# Tuning a minibinder against a Thermonema 2Fe-2S ferredoxin

A proline flanked by a histidine and a cysteine is the landmark of this site on the 2Fe-2S ferredoxin from Thermonema. It lies on a surface made mostly of loops, with several arginines among the residues of the site. All structures and binding effects here come from modeling, and none has been tested experimentally.

Target: MPKLVIENLGGLSVEIQEGKTLLQNIQAAYVDWMHPCGGKGRCTGCKIQIVSGGEQLSPPSPQEQRFMTQGRLRSNERLACQCILTQGELRVLVPHECQLPHLHYHFKK

Starting binder: GERIRRFARRFLRKYPDFFRENPDLRRVFRRYAERMDDDEDAMDEMRREFVGRDREAKEVFYEFQKEWLKFLDQ

This is the structural model for those sequences.
């Protein structure tokens, strides 16, 4: 089963159901995530920074490509609401500008 | 539209001290929150202004996100 590891949430691991976006799986695991547009790719609030395993993600969506062209999404960043992971392990971190005020972001050890 | 403007005014009234102490963010909020239906960049521009300020502004934006998502479900 594909797996998402959020390194700066203490290495929290989320199992990925096939065919659902990363955001959908994160929400199903009751992990709070910034998503002001409601997961529609109309903002960059659900941004992830790829640590490893990014080659296993679906290609950037048209919405992500637009943000990349605008310089609002870096090449090592994706939108959790636009990503599908079908196999393997994806390791990410939540960039500071996307962190929620009530969560403690920290790396293991 | 008129529904969105009423929603935005109601939200401003929930945080009167915050917006009084941050008149620039009040102006940003009025600029973007009332245009969520016809400006595709409004949410992200408003997010950037609020979350870049300080922890209190980030908290206010997170509350806005929760209420906005509920508003969209109506």
């Amino acid at each position: 089963m594909p797996k998402l590891v959020i390194e700066n949430l203490g290495g929290l691991s989320v199992e990925i159901q096939e065919g659902k976006t990363l955001l959908q799986n994160i929400q199903a695991a009751y992990v709070d995530w910034m998503h002001p547009c409601g997961g529609k790719g109309r903002c960059t609030g659900c941004k992830i920074q790829i640590v490893s395993g990014g080659e296993q993600l679906s290609p950037p969506s048209p919405q992500e490509q637009r943000f990349m062209t605008q310089g609002r999404l870096r090449s090592n960043e994706r939108l959790a609401c636009q990503c599908i992971l079908t196999q393997g392990e994806l390791r990410v971190l939540v960039p500071h500008e996307c962190q929620l005020p009530h969560l403690h972001y920290h790396f293991k050890k | 539209g008129e529904r969105i403007r009423r929603f935005a005014r109601r939200f401003l009234r929930k945080y009167p001290d915050f917006f009084r102490e941050n008149p620039d963010l009040r102006r940003v909020f009025r600029r973007y929150a009332e245009r969520m239906d016809d400006d595709e960049d409004a949410m992200d521009e408003m997010r950037r202004e609020f979350v870049g300020r300080d922890r209190e502004a980030k908290e206010v934006f997170y509350e806005f996100q929760k209420e906005w998502l509920k508003f969209l479900d109506q």

The binder engages mainly through helices 4 and 5. Acidic residues around the start of helix 4 face target Arg66 and Arg72, while helix 5 lies across target His35, Pro36 and the loop from Gln99 to His102. Each trial makes one substitution in the working design, meaning the best so far, and is compared with it.

## 1. Y62W

With Y62W in helix 5, predicted affinity increases sharply. The binder's tyrosine rests against target Leu100, Pro101 and His102. Tryptophan keeps Leu100 and His102, gives up Pro101 and reaches Asp32, while binder Gln65 gains a hydrogen bond to target His35. The larger ring probably helps by spanning two target loops. Trp62 is carried forward.

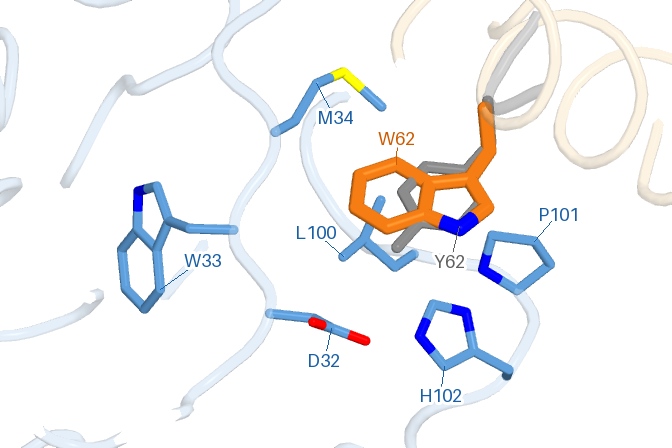
Y62W, with the old side chain in gray, the new one in orange, and target residues including Asp32, Leu100 and His102 in blue. Each close-up shows one of several predicted models, with close polar atoms joined by dashes; the discussion ignores those that don't recur across predictions.

## 2. R55V

R55V is predicted to destabilize the complex. Binder Arg55, in helix 5, lies against target Pro101 and hydrogen bonds to its backbone. Valine is short, has no side-chain donor and only grazes the proline, which likely explains the loss. Arg55 stays.

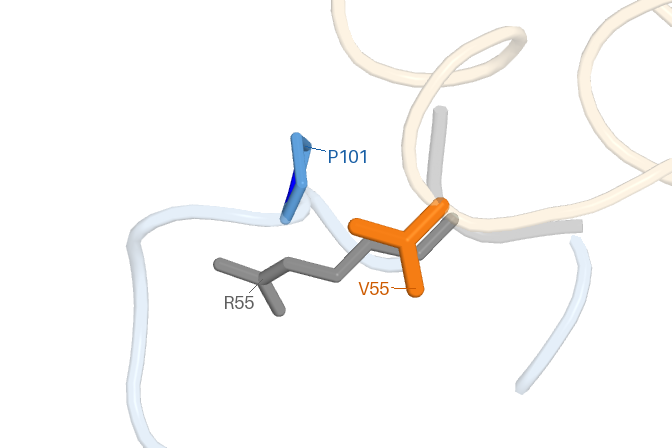
R55V beside target Pro101.

## 3. E40D

E40D leaves predicted affinity about the same. From a binder loop, Glu40 touches target Arg66 and forms a salt bridge with it. The shorter aspartate does both with target Arg42 instead, apparently an even trade. The working design keeps Glu40.

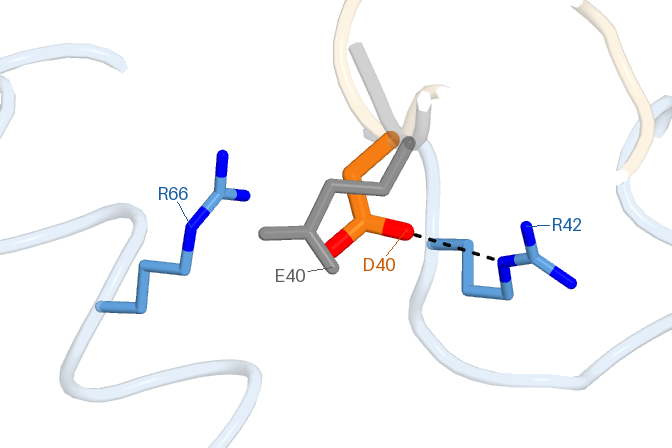
E40D with target Arg42 and Arg66.

## 4. R47K

Predicted affinity decreases with R47K in helix 4. Lysine preserves the arginine's packing against target Met34 and Gly45, but loses its hydrogen bonds to Thr44 and the Glu97 backbone. A new contact between binder Val51 and target Glu97 does not make up for it. Since the charge is unchanged, the branched guanidinium group seems to be what matters, and Arg47 is retained.

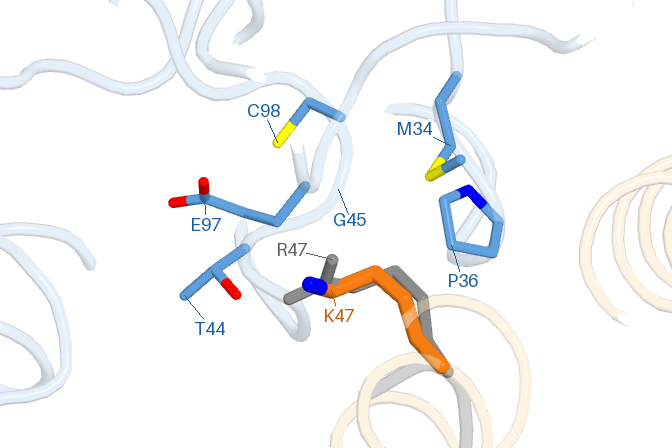
R47K among target residues including Met34, Thr44, Gly45 and Glu97.

## 5. V51I

V51I, also in helix 4, makes little difference to predicted affinity. Valine only brushes target Met34 and Glu97, whereas isoleucine settles against both. The closer fit brings no clear benefit, so Val51 remains.

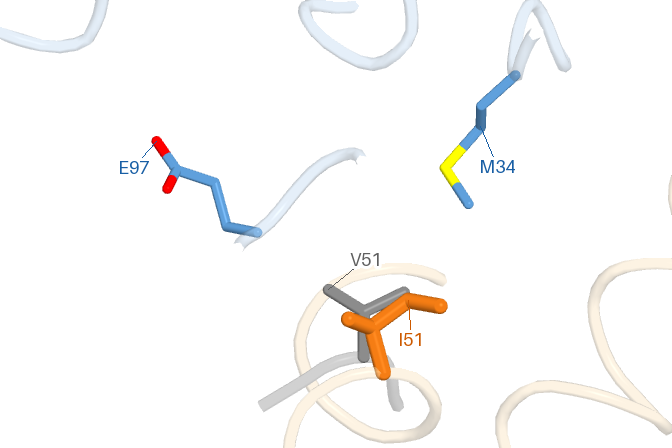
V51I with target Met34 and Glu97.

## 6. F61L

The helix 5 substitution F61L is predicted to destabilize the complex. Phenylalanine covers target Met34 and Pro36, but leucine reaches only Met34. Elsewhere, binder Met43, Arg47 and Gln65 pick up contacts, and Arg47 loses its hydrogen bond to the target Glu97 backbone. Proline rings offer a good nonpolar surface, and losing Pro36 from this position is a plausible cause. Phe61 stays.

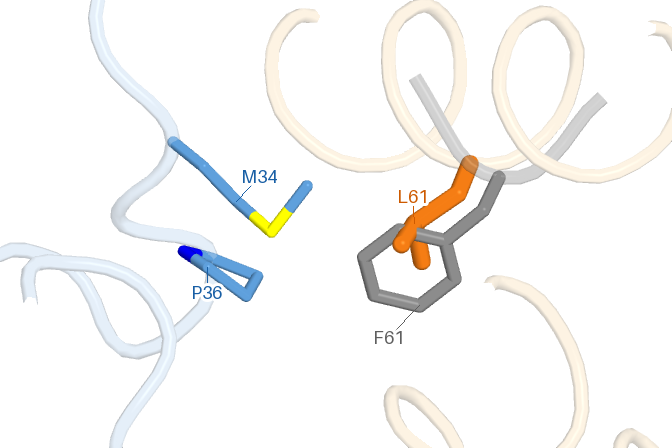
F61L next to target Met34 and Pro36.

## 7. L69N

L69N decreases predicted affinity. Binder Leu69, late in helix 5, leans on target His35. Asparagine instead hydrogen bonds to the backbone of His35 and Gly38. Binder Met43 and Trp62 gain some packing, but binder Asp41 loses its salt bridge to target Arg66. Polar groups must shed water to pair up, so the new bonds may not repay what is lost. Leu69 is kept.

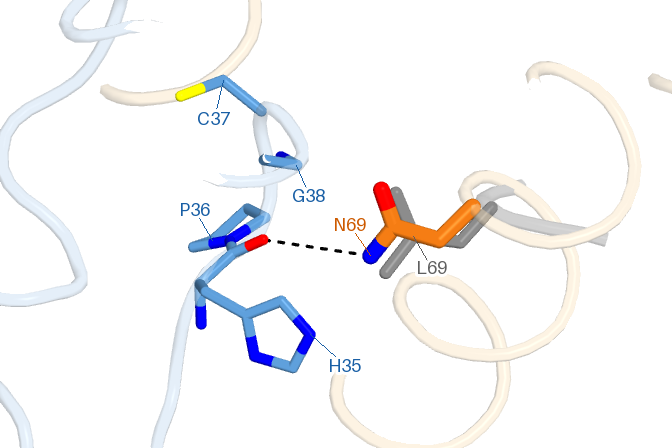
L69N with target His35, Pro36, Cys37 and Gly38.

## 8. E45D

E45D in helix 4 is predicted to stabilize the complex. Binder Glu45 has no lasting contact with the target, while the shorter aspartate forms a salt bridge with target Arg72. Its neighbors adjust: binder Asp41 gives up its own bridge to Arg72, and binder Arg47 gains contact with target Pro36 while losing the bond to the Glu97 backbone. Aspartate may hold its charge in a better place for Arg72, though these shifts could contribute too. Asp45 joins Trp62 in the working design.

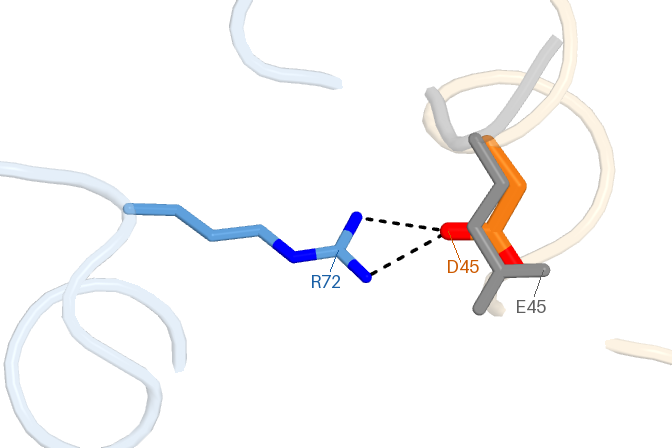
E45D beside target Arg72.

## 9. D41Q

Predicted affinity decreases with D41Q. Binder Asp41, in helix 4, pairs with target Arg66. Neutral glutamine replaces that salt bridge with a hydrogen bond to target Arg72, and binder Glu40 also stops packing against Arg66. The weaker hold on Arg66 is the likely cost, and Asp41 stays.

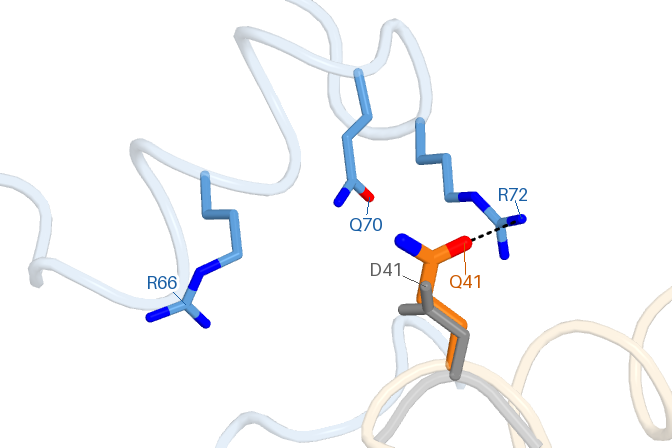
D41Q with target Arg66, Gln70 and Arg72.

## 10. Q65N

Shortening a helix 5 amide through Q65N is predicted to destabilize the complex. Binder Gln65 fits along target Met34, His35 and Pro36, hydrogen bonding to the backbone of Trp33 and His35 and to the His35 side chain. Asparagine retains only the His35 backbone bond and the Pro36 contact. Binder Phe61 gains target Met34, while binder Arg47 loses Pro36. The amide appears to need glutamine's reach, so Gln65 remains.

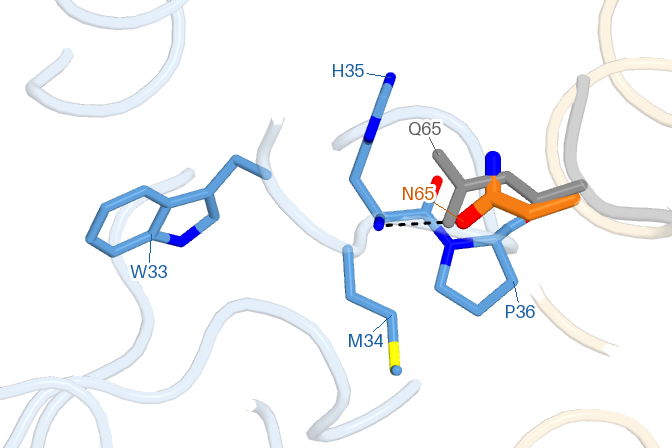
Q65N with target Trp33, Met34, His35 and Pro36.

## 11. F61M

Predicted affinity is essentially unchanged by F61M. Methionine sits against target Pro36, just as phenylalanine does in the working design. Together with the leucine result, this suggests that reaching the proline matters more than being aromatic. Phe61 is retained.

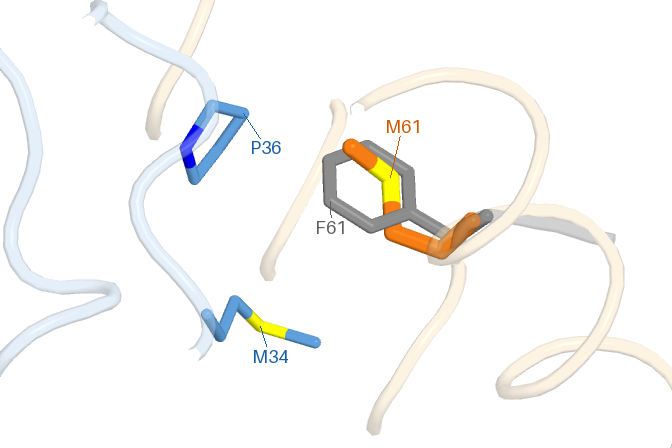
F61M with target Met34 and Pro36.

## 12. K58A

K58A causes a large decrease in predicted affinity. Binder Lys58, in helix 5, donates hydrogen bonds to the backbone of target His96 and Gln99 and touches Pro101. Alanine keeps only the proline contact. Binder Arg47 also trades target Pro36 for the Glu97 backbone, and binder Gln65 loses Met34. The lysine's charged tip probably anchors the binder among backbone carbonyls, and it stays.

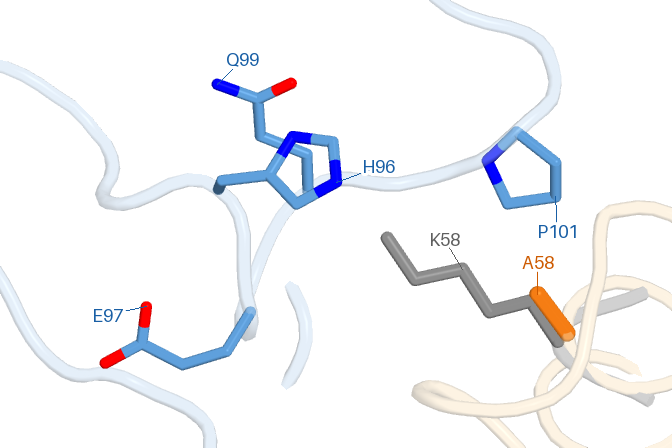
K58A with target His96, Glu97, Gln99 and Pro101.

## 13. K58Y

K58Y is predicted to destabilize the complex severely. Tyrosine makes broad contact with target Met34, Gln99, Leu100 and Pro101, and hydrogen bonds to the backbone of Cys98 and Gln99, with some reshuffling of nearby packing. Those contacts alone would not suggest such a loss. Like alanine, however, tyrosine lacks both the positive charge and the bond to the target His96 backbone, which added bulk apparently cannot replace. Lys58 is kept.

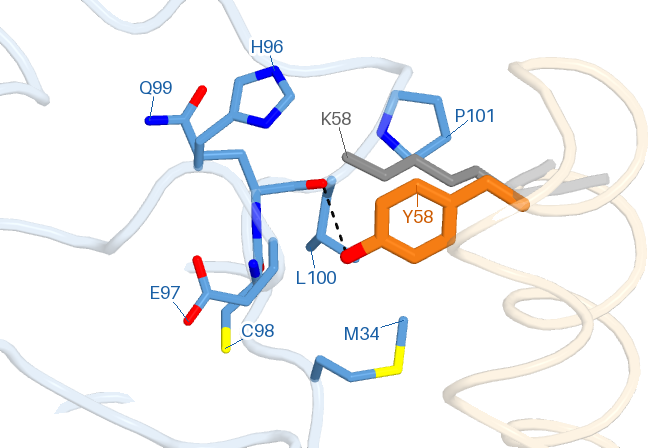
K58Y with target Met34 and the stretch from His96 to Pro101.

## 14. E40D

Tried again with Asp45 in place, E40D has no appreciable effect on predicted affinity. The salt bridge once more moves from target Arg66 to Arg42, and this time binder Asp41 gains a hydrogen bond to target Gln70. Either arginine seems an adequate partner, and Glu40 stays.

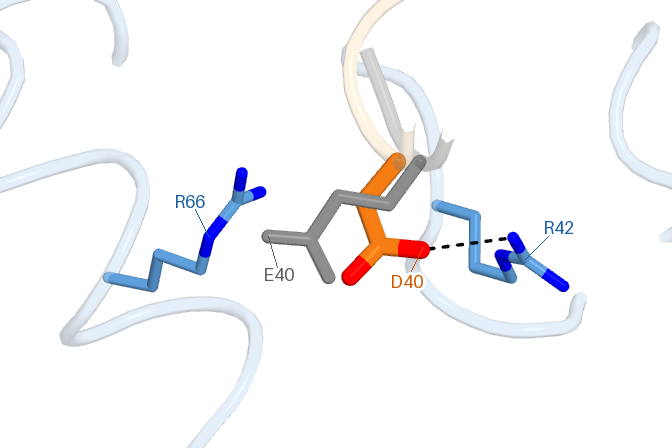
E40D shown with target Arg42 and Arg66.

## 15. D41E

D41E decreases predicted affinity. Glutamate keeps the negative charge, but it hydrogen bonds to target Gln70 instead of pairing with Arg66. Both longer replacements thus lose the Arg66 salt bridge, which suggests that the placement of the charge is important. Asp41 remains.

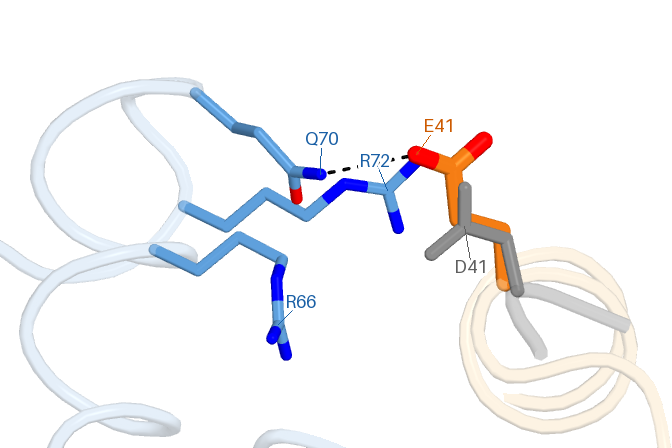
D41E with target Arg66, Gln70 and Arg72.

## 16. E40Y

With E40Y, predicted affinity holds roughly steady. Tyrosine gives up the salt bridge to target Arg66 but lies against both Arg42 and Arg66. Aromatic rings can interact favorably with guanidinium groups, which may compensate, or this loop position may simply contribute little. Glu40 is retained.

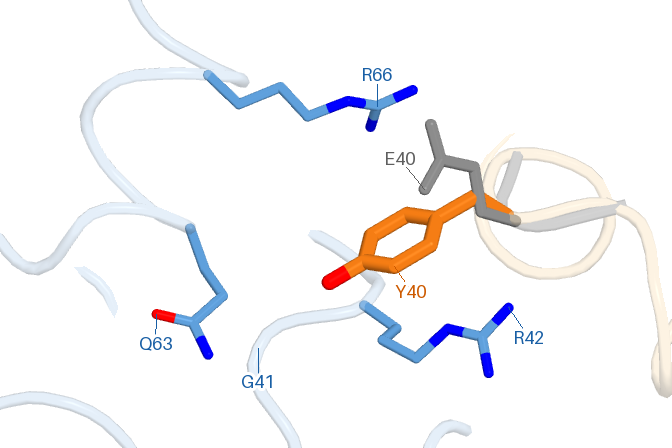
E40Y with target Gly41, Arg42, Gln63 and Arg66.

## 17. Q65L

Predicted affinity decreases steeply with Q65L. The binder can no longer be placed reliably on the target, so its new contacts are unknown. Leucine's side chain cannot make glutamine's hydrogen bonds to target Trp33 and His35, a likely cause that agrees with the asparagine result. Gln65 stays.

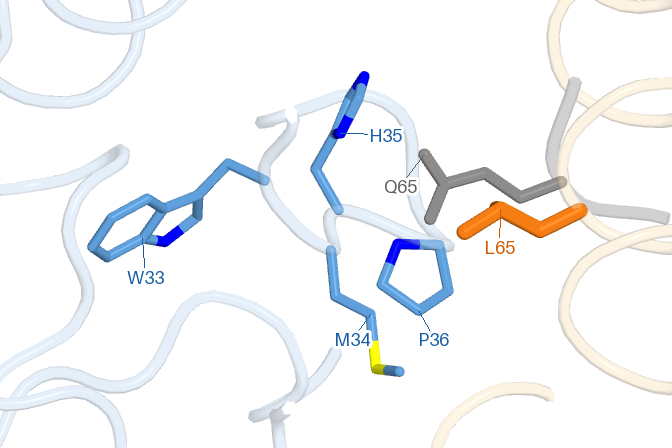
Q65L with target Trp33, Met34, His35 and Pro36.

## The final design and what the target favors

The best design carries Y62W/E45D. Its predicted affinity is much higher than that of the starting binder, and its interface is modeled with confidence.

Final binder: GERIRRFARRFLRKYPDFFRENPDLRRVFRRYAERMDDDEDAMDDMRREFVGRDREAKEVFWEFQKEWLKFLDQ

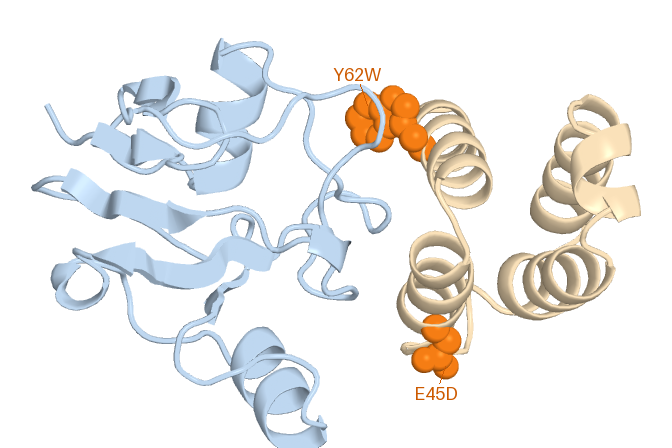
The whole final complex, with the target in pale blue, the binder in pale orange and the side chains changed by Y62W/E45D as orange spheres.

The predictions favor polar side chains long enough to reach the backbone of the target's loops. Binder Lys58, facing target His96 and Gln99, and binder Gln65, facing target Trp33 and His35, are the most sensitive positions tried. Arginine is preferred at binder position 47, by target Thr44, and at 55, by target Pro101.

For packing, they favor tryptophan at binder position 62 to span target Asp32, Leu100 and His102, phenylalanine or methionine at 61 to reach target Pro36, and leucine at 69 against target His35. Short acids suit the arginine patch, with binder Asp41 on target Arg66 and binder Asp45 on target Arg72. Binder Asp44 also engages target Thr44 and Arg72, but no trial varies it. Binder positions 40 and 51 tolerate the substitutions tried.

The predictions argue against removing the charge at binder position 58, shortening the amide at 65 or making it nonpolar, and lengthening the side chain at 41. They also warn against assuming that a substitution is safe because it keeps the charge or adds contacts.